# Side-chain replacements in an antibody Fv directed at the gkaA carrier domain

The target is the carrier domain of gkaA, a hybrid PKS-NRPS synthetase from *Penicillium citrinum*.

Target sequence: FSLTPTEDKLARVWDSILPLQSQGLHTLTSASDFFQVGGNSMLLIDLRNAVRREFDIDIPLLRLFEHSSISAMASLITPAS

The site combines hydrophobic helical residues, including Phe35, Met42, Ile45, Leu61, Leu62 and Phe65, with a more polar stretch from Gln36 to Ser41 and a loop around Leu25. The binder is an antibody Fv, made of heavy (VH) and light (VL) variable domains.

Starting design: VH: QVQLLESGAELARPGASVKLSCKASGYTITYSDMQWVRQRPGQGLEWIGAIFPVIDIARYSQKFKGKATLTADTSSSTASMQLSSLASEDSAVYYCARINYRDDYWGQGTSVTVSS VL: DIQMTQSPSSLSASLGGKVTITCKANQDLFYNVAWYQHKPGKGPRLLIYYASNLESGISSRFSGSGSGRDYSFSISNLEPEDAATYYCLQNSNTLKTFGGGTKLEIK

Predicted complex (target, then binder):
Amino acid sequence: FSLTPTEDKLARVWDSILPLQSQGLHTLTSASDFFQVGGNSMLLIDLRNAVRREFDIDIPLLRLFEHSSISAMASLITPAS
Amino acid sequence: QVQLLESGAELARPGASVKLSCKASGYTITYSDMQWVRQRPGQGLEWIGAIFPVIDIARYSQKFKGKATLTADTSSSTASMQLSSLASEDSAVYYCARINYRDDYWGQGTSVTVSS
Amino acid sequence: DIQMTQSPSSLSASLGGKVTITCKANQDLFYNVAWYQHKPGKGPRLLIYYASNLESGISSRFSGSGSGRDYSFSISNLEPEDAATYYCLQNSNTLKTFGGGTKLEIK
């Protein structure tokens, strides 16, 4: 499955946040989970800031924690109609 | 330098509750996710749960739901675990740990002894 | 909760030898497996993270491999200080699970 435009941009944002040694170990897919690819709750702070900067939307930390896959998190940014 | 300092040994009767604490120090740790692990005598390591202070949520293994309650006080950099309805099976060494992607930090362990 | 089946539960090996320990999960872990050494009176020590990466300060005699649900850990050129109990840990999300452990004796 190919990533949607939002998912693709979000995957690049994740790559900018993830620890250096986890980068390049994974090809992110729509099913990838932030906590399965090197993320943690401290990095959610950085992720929230990056999402605000890149998508001009402020998503609360709890929502990011609960919607931690690429596809679920992308739907918080651009909900499917 | 990161250090996890656990509270002292506990002796309790069956049915009682105890509260264990774990104080984090080191200027590179402010809002750490904190894990709790136990080892009963002659048994393997068991993951109990984790507290995520940034979002104020705890997660538990199914076995420890209702047994353990995890809290954190970010102003004092202290995580706590309350164990309720203690039974002899809860006699163990309890560790707090920061288990991240890598570069783990572990407390020294707290012994809990439950005896009648 | 993800289940981890670690085998063998114990083994005995000679100095200079090699041992291999395995862990099998009940779902794909996507390399989110760590390997720990635990000795009496000490806290667990991380040896291998993300299935195959050696933690800083750990001897290259320790190694890990695997994918999907099946992961392996090996110690080569066994030394007396390798006598310990070894654990796999799945750390693939906010819930974690240890394997049952493998007690290694050096004869």

Numbering is sequential along each chain. Binder residues carry the prefix VH or VL, and unprefixed residues belong to the target. All structures and binding effects described here are computed, and none is measured.

In the starting design, CDR-H2 covers the hydrophobic surface. VH Phe52, VH Ile55, VH Ile57 and VH Arg59 gather around Phe65, while VH Val54 rests against Met42 and Ile45. VH Asp33 hydrogen-bonds to the backbone and side chain of Ser41. In the light chain, VL Asn32 meets Gln36, VL Tyr50 lies against Leu25 and His26, and VL Thr94 contacts Phe35 and Phe65. Each mutant is built on, and compared with, the best design so far, called the working design.

## VH tyrosine 31 to phenylalanine, isoleucine 57 to lysine and tyrosine 101 to leucine

With these three replacements predicted binding is stronger, and the mutant becomes the working design. VH Phe31 meets Met42 more lightly than the tyrosine does, and VH Lys57 keeps Leu62 but gives up Phe65. In CDR-H3, VH Leu101 only grazes Gln21, whereas the tyrosine lies against Gln21, Ser22 and Gly38. These sparser contacts do not explain the gain, and no single replacement can be credited.

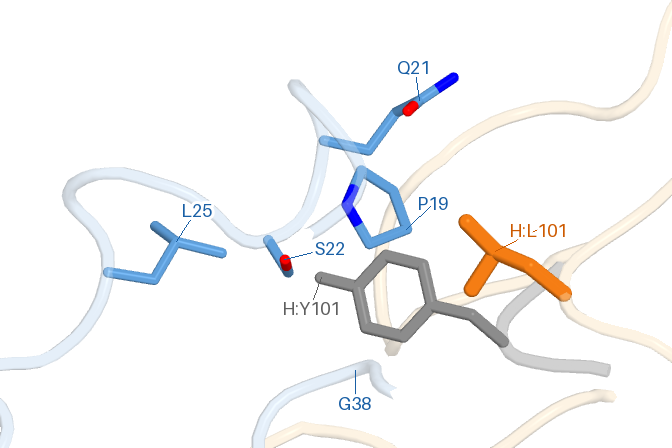
VH tyrosine 101 to leucine near Gln21, Ser22 and Gly38, with the old side chain gray, the new one orange and target residues blue. In every panel, a dashed line is a polar contact in that particular model; the text counts only contacts that most of the models share.

## VH phenylalanine 31 to glycine and phenylalanine 52 to leucine; VL asparagine 93 to tyrosine

Predicted affinity is far lower, and the complex cannot be modelled reliably. In the working design, VH Phe31 brushes Met42 and VL Asn93 brushes Phe35. The mutant removes two aromatic rings, one from the cluster around Phe65, and adds another near Phe35, so either lost packing or crowding could be responsible.

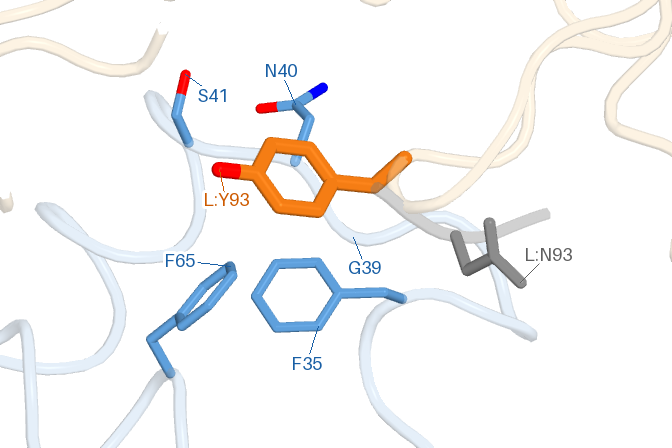
VL asparagine 93 to tyrosine, with target Phe35, Asn40 and Phe65.

## VH leucine 101 to serine

Serine here makes predicted binding weaker. The leucine's light contact with Gln21 gives way to an equally light one with Gly38. The contacts say little, but a small polar side chain probably buries less nonpolar surface.

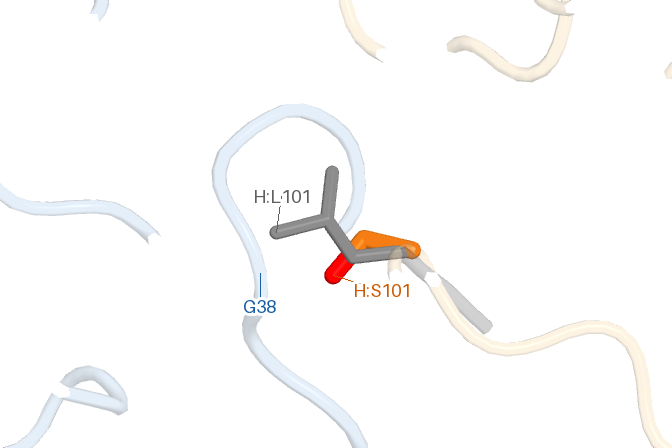
VH leucine 101 to serine beside target Gly38, with the earlier binder superposed on the mutant's pose.

## VH isoleucine 55 to phenylalanine and lysine 57 to tyrosine

This pair gives much weaker predicted binding, with no dependable placement on the target. Before the change, VH Ile55 sits against Leu61 and Phe65, and VH Lys57 against Leu62. Although that surface is hydrophobic, it may lack room for one or both rigid rings.

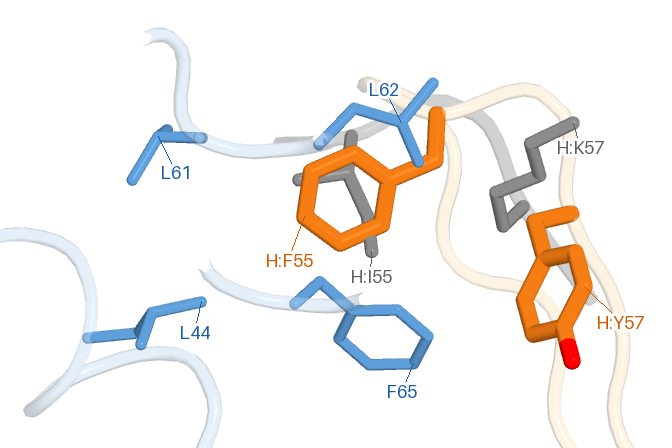
VH isoleucine 55 to phenylalanine and lysine 57 to tyrosine, with target Leu61, Leu62 and Phe65.

## VL asparagine 93 to tryptophan and threonine 94 to glutamate

For this CDR-L3 mutant, predicted affinity is far lower and the binding geometry is uncertain. VL Thr94 normally contacts Phe35 and Phe65, where a glutamate would plausibly lose hydration without finding a countercharge. The tryptophan also adds bulk where VL Asn93 only skims Phe35.

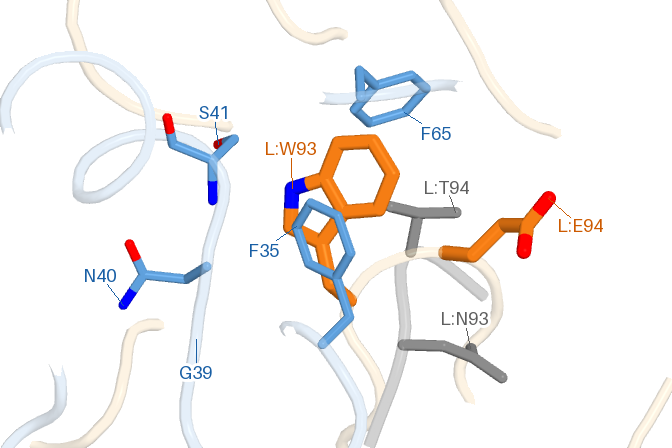
VL asparagine 93 to tryptophan and threonine 94 to glutamate, superposed on the working design's pose near Phe35 and Phe65.

## VH aspartate 33 to tryptophan; VL tyrosines 31 and 50 to phenylalanine

Predicted binding becomes much weaker, and no reliable complex emerges. In the working design, VH Asp33 lightly touches Ser41, VL Tyr50 rests on Leu25, and VL Tyr31 has no consistent partner. The VL replacements each remove only a hydroxyl, making the tryptophan the likeliest cause, though it is not isolated here.

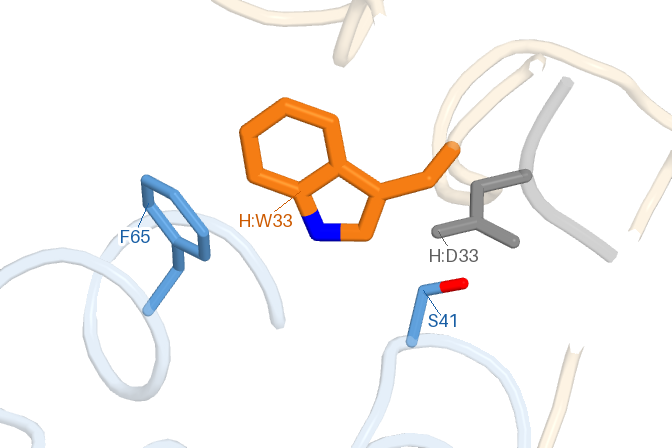
VH aspartate 33 to tryptophan, with target Ser41 and Phe65.

## VH aspartate 33 to leucine

Leucine alone leaves predicted affinity far lower, without a trustworthy pose. It is close to aspartate in size but cannot accept hydrogen bonds. The carboxylate near Ser41 therefore seems more important than its light contact in the working design suggests.

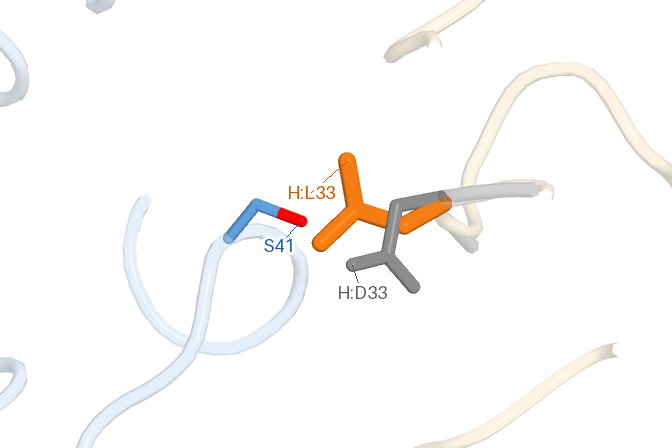
VH aspartate 33 to leucine beside Ser41, superposed on the working design's pose.

## VL tyrosine 49 to serine and serine 92 to tyrosine

The result is much weaker predicted binding and an unresolved interface. VL Tyr49, a framework residue, has no stable target contact at this stage, and VL Ser92 just reaches Gln36. Removing one ring might unsettle nearby loops and adding the other might crowd Gln36, but the contacts cannot decide.

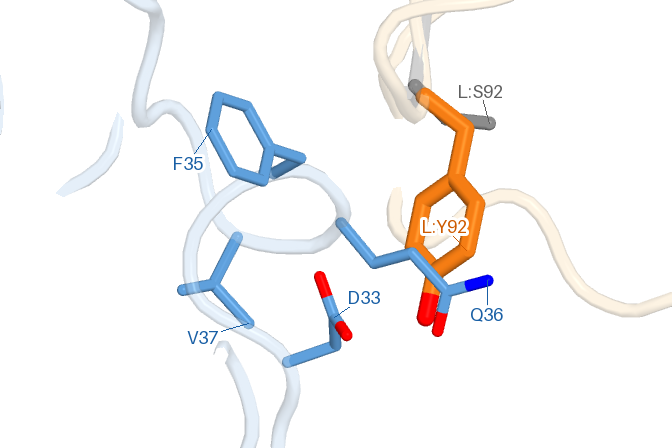
VL serine 92 to tyrosine near Phe35 and Gln36, superposed on the working design's pose.

## VH aspartate 33 to lysine

With the charge reversed, predicted affinity is far lower, and the Fv cannot be placed with confidence. Lysine puts a long hydrogen-bond donor where aspartate approaches Ser41. Like tryptophan and leucine, it lacks a side-chain acceptor, which may be what this position requires.

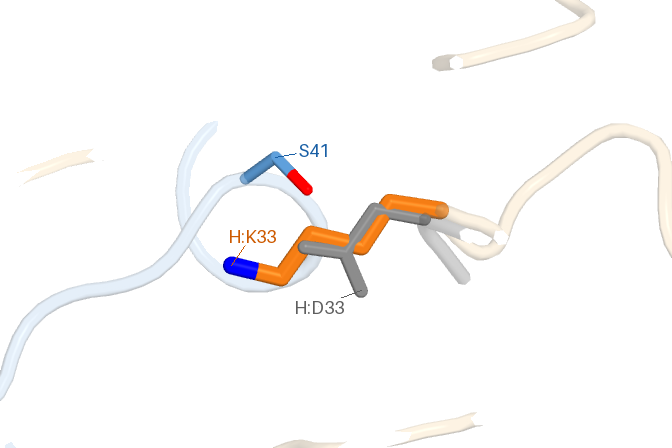
VH aspartate 33 to lysine beside Ser41, superposed on the working design's pose.

## VH leucine 101 to proline; VL tyrosine 50 to asparagine

Together these make predicted binding much weaker and leave the pose undetermined. Asparagine removes the ring that covers Leu25, while proline may distort CDR-H3 where the leucine grazes Gln21. The two effects cannot be separated.

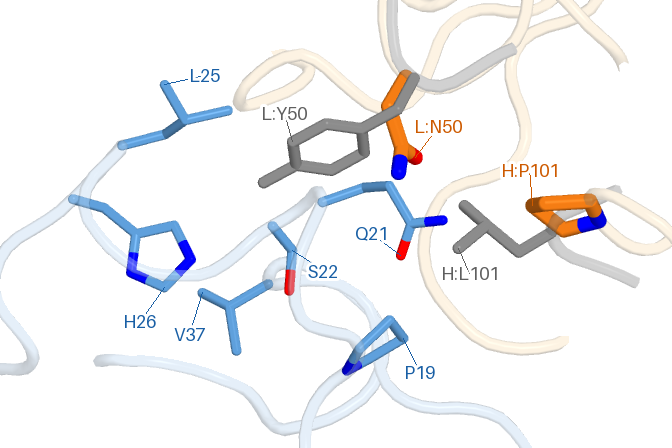
VH leucine 101 to proline and VL tyrosine 50 to asparagine near Gln21 and Leu25, superposed on the working design's pose.

## VH arginine 59 to isoleucine; VL tyrosine 50 to valine

This mutant has lower predicted affinity. VL Val50 preserves the contact with Leu25, but VH Ile59 hardly reaches Phe65, against which the longer arginine lies. Lost reach is a plausible cause, although the smaller valine may also contribute.

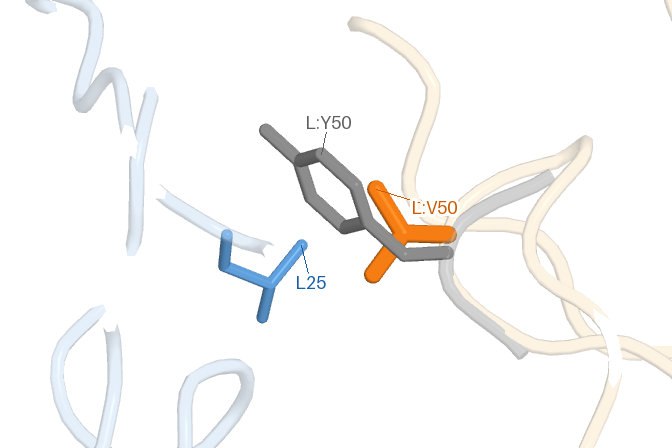
VL tyrosine 50 to valine beside Leu25, with the earlier binder superposed on the mutant's pose.

## VL asparagine 53 to glutamine, asparagine 91 to isoleucine and serine 92 to tryptophan

Predicted binding is far weaker, with no well-defined complex. Neither asparagine contacts the target consistently in the working design, and VL Ser92 only brushes Gln36. As with tyrosine at VL position 92, a large ring may crowd the target, but neither ring is tested alone.

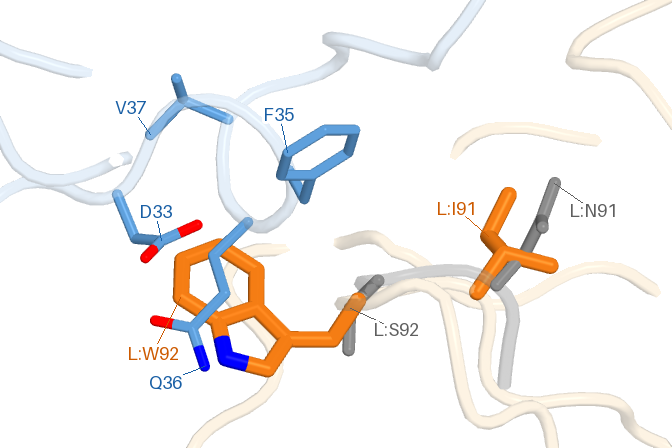
VL asparagine 91 to isoleucine and serine 92 to tryptophan near Phe35 and Gln36, superposed on the working design's pose.

## VL serine 92 to threonine and asparagine 93 to glycine

Predicted affinity is higher, and both replacements enter the working design. VL Thr92 keeps a light contact with Gln36 and adds one with the target's Asp33. VL Gly93 skims both of these as well as Phe35, the asparagine's partner. Elsewhere, VH Ser32 gains a hydrogen bond to Asn40, and VH Leu101 and VH Arg102 settle against Gln23. A more compact CDR-L3 may let the whole Fv sit closer, though neither replacement can be credited alone.

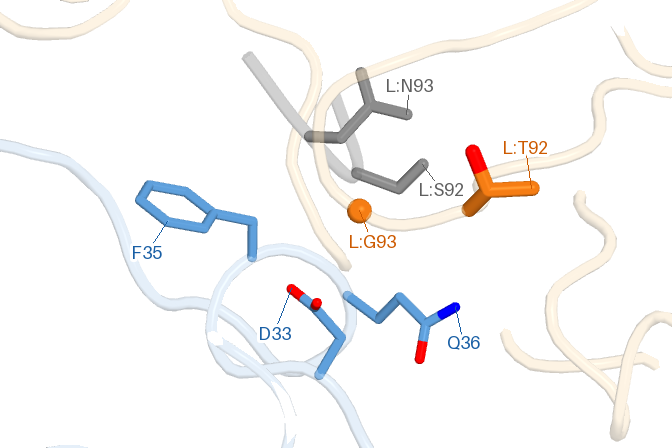
VL serine 92 to threonine and asparagine 93 to glycine, with target Asp33, Phe35 and Gln36.

## VH proline 53 to valine

Valine gives stronger predicted binding and is carried forward. Where the proline only grazes Ser41, the backbones of VH Val53 and VH Val54 now hydrogen-bond to it. Proline lacks an amide hydrogen and restricts the backbone, so its removal probably frees the loop to engage the serine. The gain comes despite the loss of contacts from VH Ser32 and VH Asp33 to Asn40, and from VH Phe52 to Ser41.

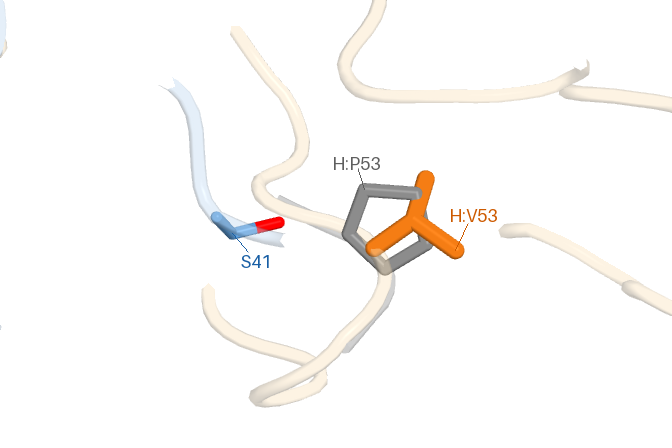
VH proline 53 to valine, with target Ser41.

## VH leucine 101 to tyrosine; VL phenylalanine 30 to leucine and threonine 94 to leucine

Here predicted affinity is much lower. The leucine at VH position 101 now lies against Gln23, Leu25 and Val37, whereas the tyrosine meets Pro19 instead. VL Leu30 acquires a contact with Val37, and VL Leu94 keeps Phe35 and Phe65. VH Val53 loses its hydrogen bond to Ser41, VH Asp33 its packing there, and VH Phe52 its contact with Phe35, suggesting a shift across the interface.

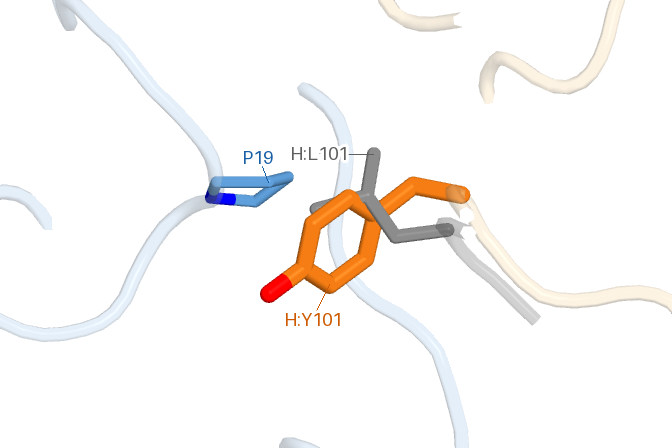
VH leucine 101 to tyrosine beside Pro19, with the earlier binder superposed on the mutant's pose.

## VL phenylalanine 30 to leucine

On its own, this replacement makes predicted binding far weaker. VL Phe30 has no persistent target contact, while the leucine lightly touches Ala31 and Gln36. VL Tyr49 loses a hydrogen bond to the Gln23 backbone, and VL Asn91 loses both its backbone hydrogen bond and its packing with Gln36. New contacts from VH Phe52 to Ser41 and VL Tyr50 to His26 evidently do not compensate. The phenylalanine may act indirectly, by supporting the VL loops.

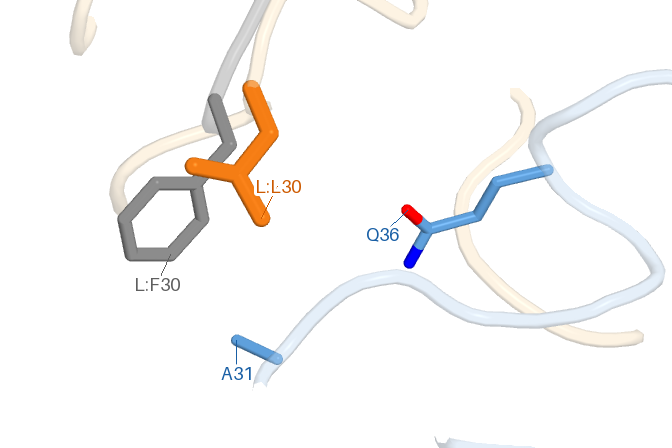
VL phenylalanine 30 to leucine, with target Ala31 and Gln36.

## VH phenylalanine 31 to tyrosine and leucine 101 to tyrosine

Restoring both original tyrosines leaves predicted affinity far lower. VH Tyr31 trades a light contact with Met42 for a backbone hydrogen bond to Asn40. VH Tyr101 keeps Val37 but exchanges Gln23 and Leu25 for Leu20. VL Tyr49 and VL Asn53 lose their hydrogen bonds to the Gln23 backbone, and VH Asp33 its packing against Ser41. The larger CDR-H3 residue may displace the segment around Gln23, although its effect is not isolated.

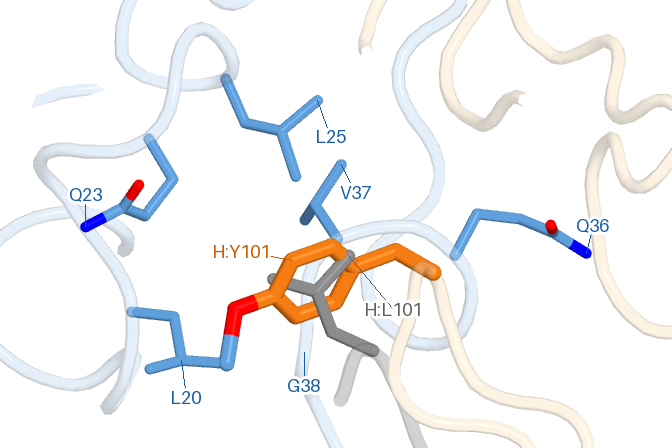
VH leucine 101 to tyrosine, with target Leu20, Gln23, Leu25 and Val37.

## The final design and what the predictions favor

The best design is the mutant that introduces VH Val53. It also carries VH Phe31, VH Lys57, VH Leu101, VL Thr92 and VL Gly93. Its predicted binding is far stronger than that of the starting design, and its interface is modelled with confidence.

Final design: VH: QVQLLESGAELARPGASVKLSCKASGYTITFSDMQWVRQRPGQGLEWIGAIFVVIDKARYSQKFKGKATLTADTSSSTASMQLSSLASEDSAVYYCARINLRDDYWGQGTSVTVSS VL: DIQMTQSPSSLSASLGGKVTITCKANQDLFYNVAWYQHKPGKGPRLLIYYASNLESGISSRFSGSGSGRDYSFSISNLEPEDAATYYCLQNTGTLKTFGGGTKLEIK

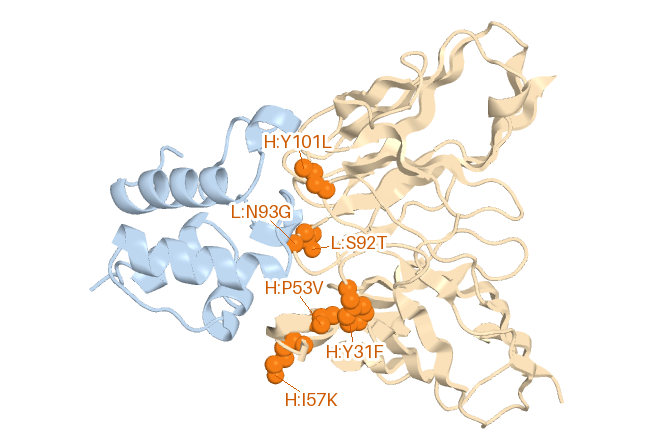
The final complex, with the target pale blue, the binder pale orange and side chains that differ from the start as orange spheres.

On the helical surface, the predictions favor nonpolar packing around Phe65 from VH Phe52, VH Ile55, VL Thr94 and the long side chains of VH Lys57 and VH Arg59, with VH Val54 covering Met42 and Ile45. At Ser41 they favor hydrogen bonds, from a short acceptor at VH Asp33 and from the backbones of VH Val53 and VH Val54. VH Asn100 adds one to the Gly38 backbone.

Around Gln23, Leu25 and Val37, the preferred arrangement is aliphatic VH Leu101 and aromatic VL Tyr50, with VL Tyr49 and VL Asn53 bonding to the target backbone. Near Phe35 and Gln36, it is polar VL Asn32 and VL Asn91, together with small residues at VL positions 92 and 93.

The clearest things to avoid are leucine or lysine at VH position 33, proline at VH position 53, serine at VH position 101, and leucine in place of VL Phe30, even though that ring makes no lasting target contact. Added aromatic bulk in CDR-H2, in CDR-L3 or at VH position 101 also accompanies weaker predicted binding, though only in mutants with several replacements.